Biochemist: A lone phenylalanine stands out in this largely helical site on the fungal protein UVI-1h.

The target's sequence is: MRFSLLKSVVAALAVCSQTALGQITPAQVVDNIEALTTKSQALQAPAQSISIINGPLIVVGLGPFPVRKRVLASSASCRTDMILQTLITGFTDIVSTATVAISQMQGMAGVPAGPPSDAIFDAFREFVRVHQVLLNILIGKAGLFNTVPIIGQPVAAVLRSIEKVVDTAAFMLIDAVESRAEDLQSQAESLKGTITVAIGSYDGLSV

The 71-residue minibinder starts as: GETKELIDEFKKLKKELKKNPSAEVIEAIAETNEAALKIIADNDDEDNKKLMKAKDDMLDFMKDFFKKKKQ

Here is the predicted structure of the unmutated complex.
């Protein structure tokens, strides 16, 4: 489709970006963090809607079980696939947004103490709070996959990507925002703990 | 196939990040990771194990790279 896009478009974009100053402001850092928070919050409802579909059961003993098995599997697969696709797409968008934010923070000057540093910390703390709510929903839902043979590996894969890019972004924030570094570190460590539990919850699932 | 092309792209981007750590290389990493995650989500055959590993290795390398650039 856009398969060759990785080769052609990357080369074209590389030429164009040399003209930028490359320096991001504290307000732009806050905007980037708030975008991640919004994306994370939007995934809470889809995550809550994960459930085993109890479609109409054809009464046991009326006919061959292969027909009943086919109907139930089709129903469950269709609805679960849509929810999982929504979650995977949303988490992938968060990974991409965070990766762009990392690129924009490259070479960023130290953030002055006071209001600009406080605003970045407040935004990051809110992101951690909202993202942990989402992760705790997913941790609670992991047990449902034991009764439906749904592979948790794609979820674990995207959560590992989240963990790695968030860890990189947090390191860059801690380095740039010296006056709030310990506070940022504490939030980042709390989030990493929750992400690790979530990854383990889905990485251990097998069919 | 597409899985092999993405694995090869991750190897190429790792070399490019070492040589020329630019916003363009980092954005290419994001695009390659996005494509990889979509393939992983669409199926679960054994080719995806190598793609998952290549994705994880690239993001770990990026993290280590930025930690080492601190003065």
């Amino acid at each position: 489709m856009r398969f060759s896009l990785l080769k052609s478009v990357v080369a074209a974009l590389a030429v164009c970006s040399q003209t930028a100053l490359g320096q991001i402001t504290p307000a732009q850092v806050v905007d980037n963090i708030e975008a991640l928070t919004t994306k994370s919050q939007a995934l809470q409802a889809p995550a809550q809607s994960i459930s085993i579909i109890n479609g109409p059961l054809i009464v046991v003993g009326l006919g061959p079980f292969p027909v009943r098995k086919r109907v139930l599997a089709s129903s469950a697969s269709c609805r679960t696939d849509m929810i999982l696709q929504t979650l995977i797409t949303g988490f992938t968008d968060i990974v991409s947004t965070a990766t762009v934010a990392i690129s924009q923070m490259q070479g960023m000057a130290g953030v002055p103490a006071g209001p600009p540093s406080d605003a970045i910390f407040d935004a990051f703390r809110e992101f951690v709070r909202v993202h942990q709510v989402l992760l705790n929903i997913l941790i609670g839902k992991a047990g449902l996959f034991n009764t439906v043979p749904i592979i948790g590996q794609p979820v674990a894969a995207v959560l590992r990507s989240i963990e790695k890019v968030v860890d990189t972004a947090a390191f860059m924030l801690i380095d740039a925002v010296e006056s709030r570094a310990e506070d940022l570190q504490s939030q980042a460590e709390s989030l990493k703990g929750t992400i690790t539990v979530a990854i383990g919850s889905y990485d251990g699932l097998s069919v | 196939g597409e899985t092999k092309e993405l694995i090869d792209e991750f190897k190429k981007l790792k070399k490019e990040l070492k040589k020329n750590p630019s916003a363009e290389v980092i954005e290419a990493i994001a695009e390659t990771n996005e494509a990889a995650l979509k393939i992983i989500a669409d199926n679960d055959d054994e080719d995806n194990k190598k793609l998952m590993k290549a994705k994880d290795d690239m993001l770990d390398f990026m993290k280590d790279f930025f930690k080492k650039k601190k003065q």

What kind of evidence do we have?

Structural biologist: Every structure and every judgment about binding comes from computation, with nothing measured in a laboratory. Each mutant is compared with the best design so far.

Biochemist: The first mutant makes two binder changes, N33T and F66Y. What happens?

Structural biologist: Asn33, in helix 2, grazes target Val95 and Ser161, while Phe66, in helix 3, rests against target Ile102, Gln106, Thr168 and Met172. The modelled interface improves greatly, and both changes stay. Thr33 brushes only Val95. Tyr66 keeps the ring's contacts and adds a hydrogen bond to Gln106, which may help, although neither change is tested alone.

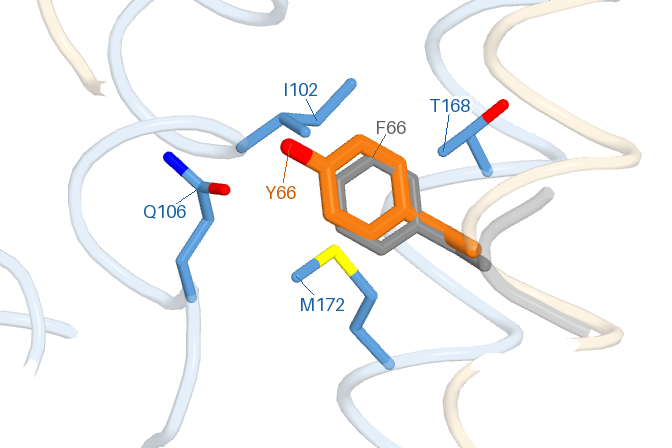
F66Y is shown with the old side chain gray, the new one orange, and target Ile102, Gln106, Thr168 and Met172 blue. Here and below, any dashes link polar atoms that lie close in one sampled model; the description keeps to bonds found in a majority of the models.

Biochemist: What about A41Y?

Structural biologist: Ala41, in helix 2, sits against target Ile88. The mutant ranks far worse and is dropped. It has no reliably predicted position on the target, perhaps because this design cannot accommodate a large ring there.

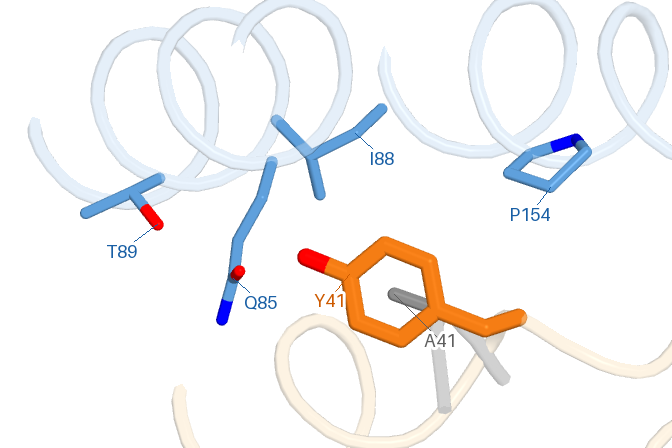
A41Y appears with target Gln85, Ile88, Thr89 and Pro154.

Biochemist: And next door, D42L?

Structural biologist: Asp42 makes no lasting contact with the target. This one ranks better, so Leu42 stays. The binder shifts, but leucine finds no steady partner either, leaving the gain unexplained by contacts.

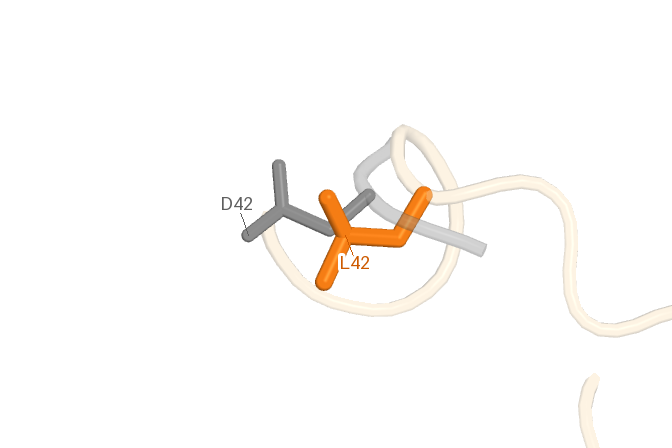
D42L is shown with no target residue near enough to draw.

Biochemist: How do K38M and K63R fare together?

Structural biologist: Lys38, in helix 2, has no regular partner. Lys63, in helix 3, touches target Thr168 and forms a salt bridge with Asp167. The modelled interface improves, and both are kept. With the binder repositioned, Met38 skims target Ile88, Thr89 and Thr92, and Arg63 bridges to both Glu163 and Asp167, despite the target's nearby Lys164 and Lys192. Arginine's broad charged group plausibly suits the paired acids, but methionine may contribute too.

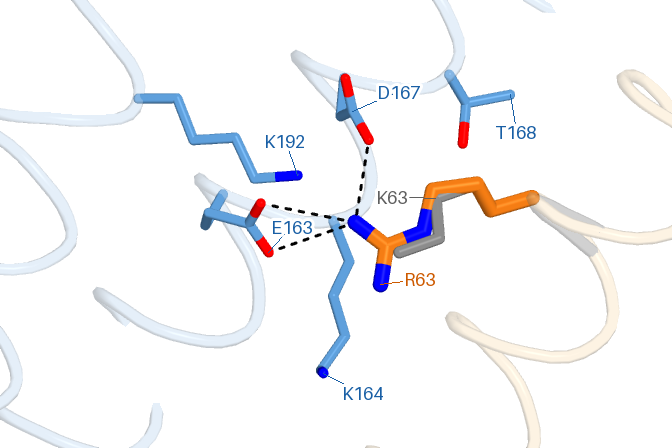
K63R is drawn with target Glu163, Lys164, Asp167, Thr168 and Lys192.

Biochemist: What comes of L37V, K55Q and D56H?

Structural biologist: Leu37, in helix 2, lies against target Thr92, Ala157 and Val158. In helix 3, Lys55 hydrogen-bonds to target Ser161 and the Ala157 backbone, while Asp56 pairs with target Arg160 and touches Lys164. The modelled interface deteriorates sharply, and none is kept. The binder moves, Val37 reaches only Thr92 and Ser161, Gln55 loses the hydrogen bonds, and His56 loses the salt bridge. Any of these losses could matter.

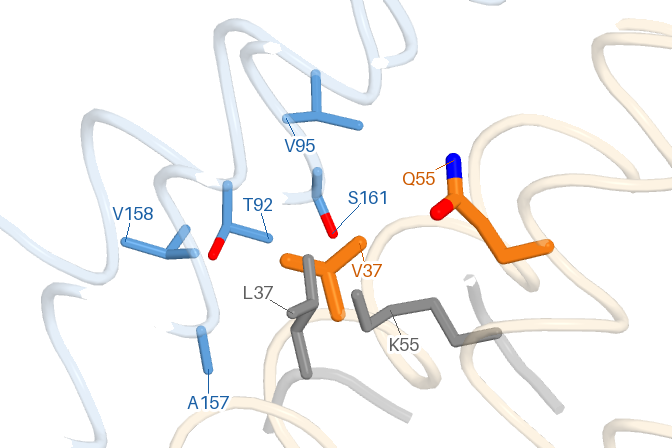
L37V and K55Q appear with target Thr92, Val95, Ala157, Val158 and Ser161.

Biochemist: And A30E with D44S?

Structural biologist: Ala30, in helix 2, meets target Thr99, and Asp44, in the following loop, meets target Ile150. The pair ranks far worse and is discarded, with no dependable binding arrangement predicted. Crowding a charged glutamate into alanine's space may be costly, though the loop change could also be responsible.

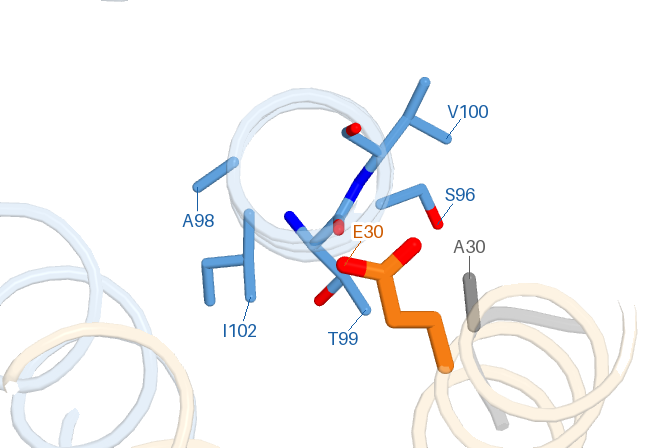
A30E is overlaid on the earlier design's pose, beside target Ser96, Thr99, Val100 and Ile102.

Biochemist: What does N43Y do?

Structural biologist: Asn43 sits in that loop without a steady target contact. The mutant ranks better and is carried forward. Tyr43 lies against target Val67 and Arg68, its backbone hydrogen-bonds to target Arg70, and binder Asp44 gains target Val59. The ring seems to extend the interface at this stage.

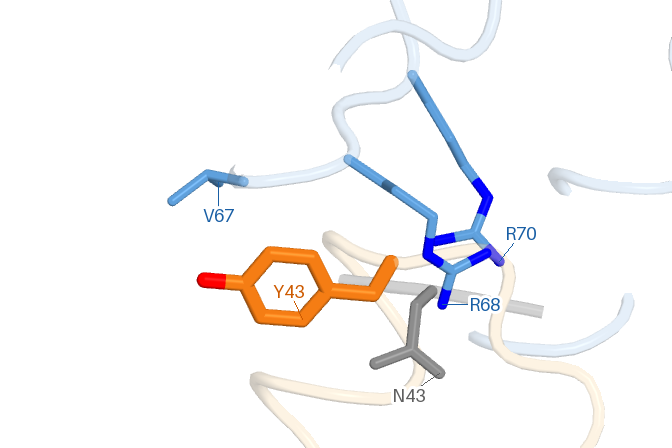
N43Y is shown with target Val67, Arg68 and Arg70.

Biochemist: How about L42M and L59I?

Structural biologist: Leu42 now lightly touches target Arg68, Lys69 and Arg70. Leu59, in helix 3, nestles among target Ser161, Lys164 and Val165. The result ranks much worse, so both leucines remain. The binder cannot be placed with confidence. Isoleucine branches closer to the backbone and might fit poorly, but its effect cannot be separated from methionine's.

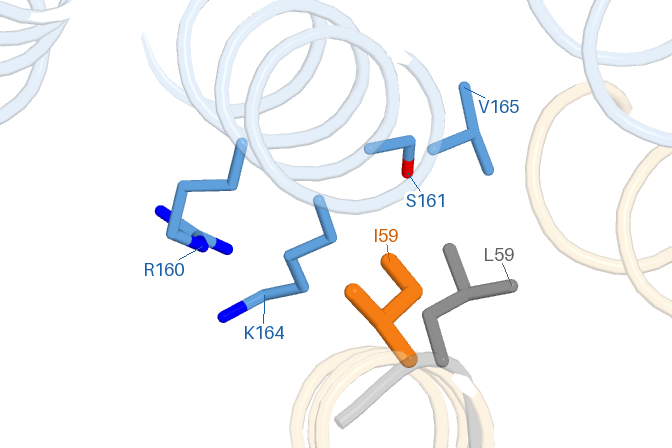
L59I is overlaid on the earlier design's pose, beside target Arg160, Ser161, Lys164 and Val165.

Biochemist: What happens with K67L and K70L?

Structural biologist: Both helix 3 lysines lean on that lone target phenylalanine, Phe171. Lys67 also pairs with target Asp167, and Lys70 with target Asp175. This mutant ranks far worse and is set aside. No convincing placement emerges. Lysine offers a hydrocarbon stem for the ring and a charge for the flanking acids, so leucine may do only half the job.

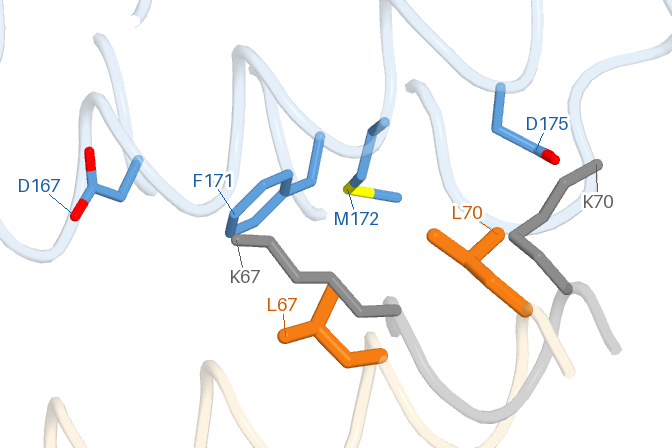
K67L and K70L appear with target Asp167, Phe171, Met172 and Asp175.

Biochemist: And M52E?

Structural biologist: Met52, in helix 3, contacts target Gln153. The modelled interface deteriorates, so methionine stays. Glu52 touches target Ala157 and forms a salt bridge with Arg160, but binder Ile40 loses target Pro154, and binder Asp44 loses target Val59. The new charge pair apparently fails to repay the lost packing.

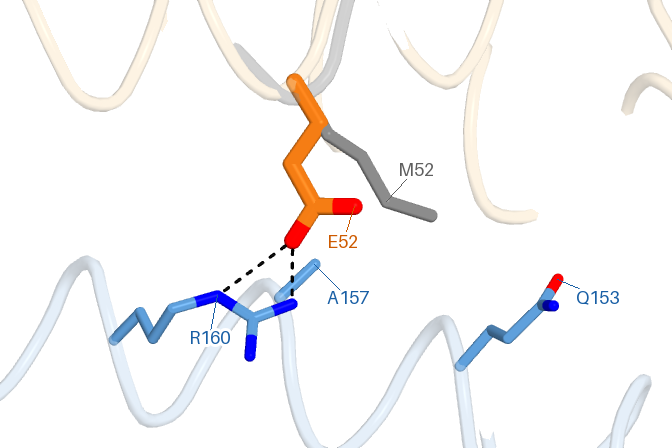
M52E is drawn with target Gln153, Ala157 and Arg160.

Biochemist: What about L42M with D45A?

Structural biologist: Leu42 has its light contacts with target Arg68 through Arg70, and loop residue Asp45 grazes that same Arg68. There is a large deterioration in the modelled interface, and neither change survives. Neither new residue holds a contact, and the binder shifts, its Met38 settling on target Thr89 while its Tyr43 and Asp44 lose contacts. Both mutants containing Met42 fare badly, but neither isolates it.

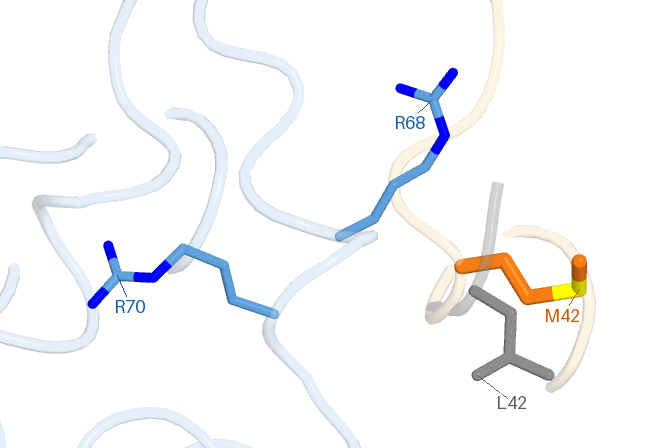
L42M is shown with target Arg68 and Arg70.

Biochemist: How do L17F, A41Y and K67R turn out?

Structural biologist: Leu17, in helix 1, has no steady target partner. Ala41 still meets target Ile88, and Lys67 meets target Asp167 and Phe171. The combination ranks better, and all three are kept. The binder shifts, and Tyr41 fits against target Arg79, Leu84, Gln85, Ile88 and Pro154, hydrogen-bonding to the Gln85 backbone. Phe17 remains unengaged, while Arg67 keeps Phe171 but loses the salt bridge.

A41Y alone ranks far worse in the earlier design, so its value seems to depend on context. Its companions here, or the changes adopted in between, may let the ring fit.

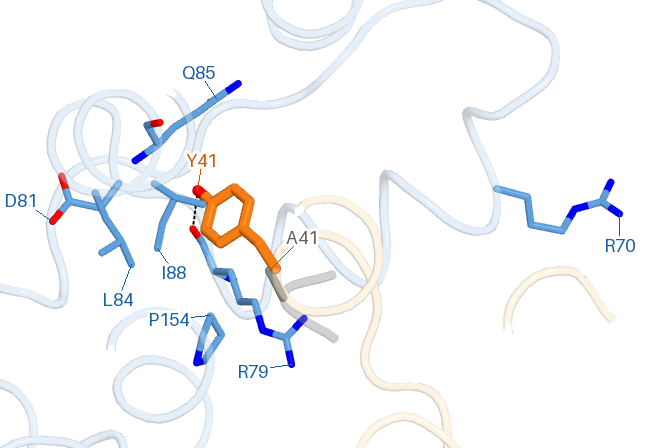
A41Y appears with target Arg79, Leu84, Gln85, Ile88 and Pro154.

Biochemist: What does E34A do?

Structural biologist: Glu34, in helix 2, rests on target Thr92. The ranking is essentially unchanged, and glutamate stays. Ala34 only brushes target Thr92 and Ser96, suggesting that the longer side chain adds little.

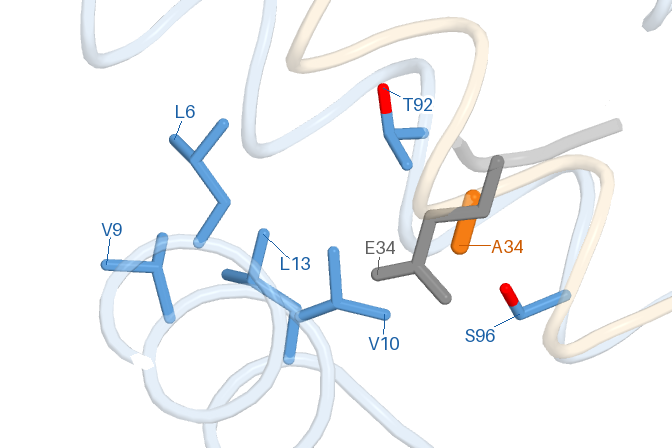
E34A is drawn with target residues including Val9, Val10, Thr92 and Ser96.

Biochemist: And L59F?

Structural biologist: Leu59 still sits among target Ser161, Lys164 and Val165. Phenylalanine ranks far worse and is rejected. It keeps those partners and adds target Val95, but the binder moves. Although its Tyr41 gains hydrogen bonds to target Asp81, its Pro21 and Ile26 both lose target Gln106, and Ile26 also loses target Ile102. The larger ring may lever that end away.

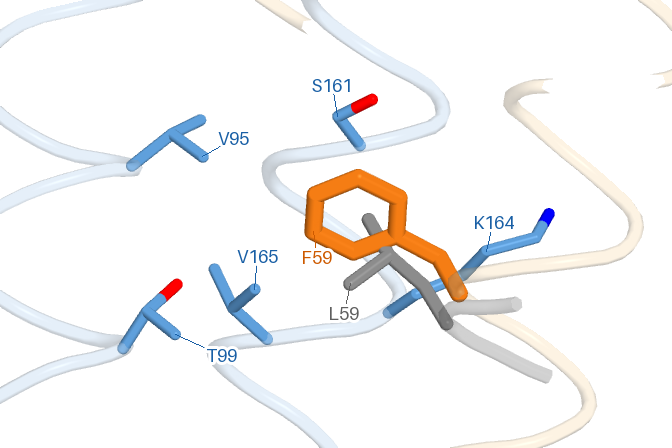
L59F is shown with target Val95, Thr99, Ser161, Lys164 and Val165.

Biochemist: What about L37F?

Structural biologist: Leu37 contacts target Thr92, Ala157 and Val158. The modelled interface deteriorates, and leucine is retained. Phe37 keeps those neighbours and adds target Ser161, so the contacts offer no clear explanation.

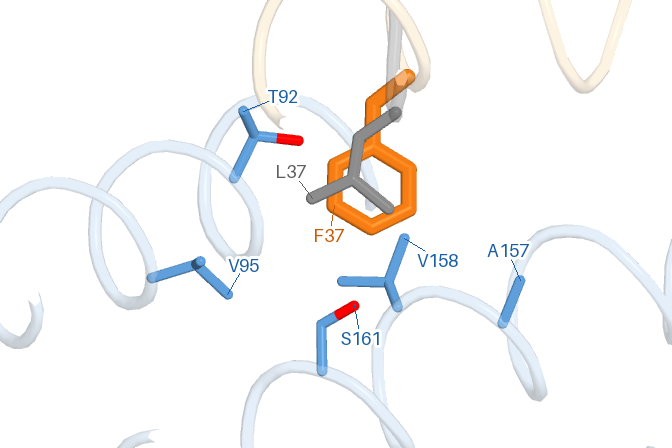
L37F appears with target Thr92, Val95, Ala157, Val158 and Ser161.

Biochemist: Which design is best overall?

Structural biologist: The one carrying L17F, N33T, K38M, A41Y, D42L, N43Y, K63R, F66Y and K67R. It ranks far better than the start, and its interface is confidently predicted.

Its sequence is: GETKELIDEFKKLKKEFKKNPSAEVIEAIAETTEAALMIIYLYDDEDNKKLMKAKDDMLDFMRDFYRKKKQ

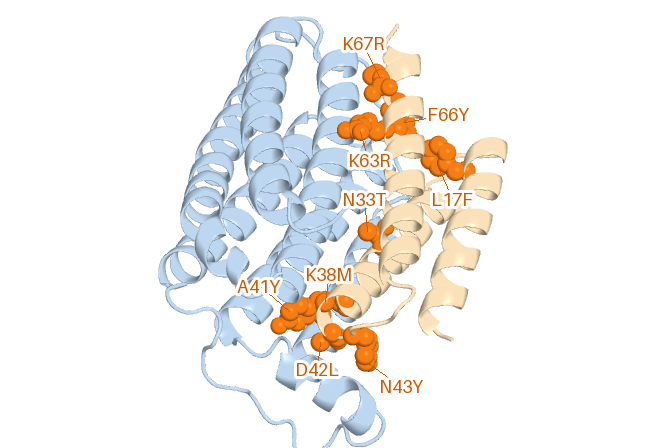
The whole final complex shows the target pale blue and the binder pale orange, with side chains that differ from the start as orange spheres.

Biochemist: So what does this target want from a binder?

Structural biologist: The predictions favor two helices with closely fitted side chains. Along binder helix 2, that means hydrophobic Ile26 by target Ile102, small Ala30 against target Thr99, and Leu37 by target Val158. Tyr41 suits the patch around target Ile88, though only in the later design. Leucine at 42 and tyrosine at 43 each help, even though Tyr43's contacts do not persist in the final model.

Along helix 3, they favor Leu59 against target Val165, surrounded by complementary polar groups: Lys55 bonding to target Ser161, Asp56 and Asp60 facing target Arg160 and Lys164, and Arg63 facing target Glu163 and Asp167. Tyr66 supplies a ring and a hydrogen bond for target Gln106, and Arg67 lies on target Phe171.

They argue against phenylalanine at binder positions 37 and 59 and glutamate at 52. Less certainly, since the changes come in groups, they also discourage glutamate at 30, methionine at 42, and replacing both positive charges at 67 and 70 with leucine. An added contact or salt bridge is not enough by itself to improve the modelled interface.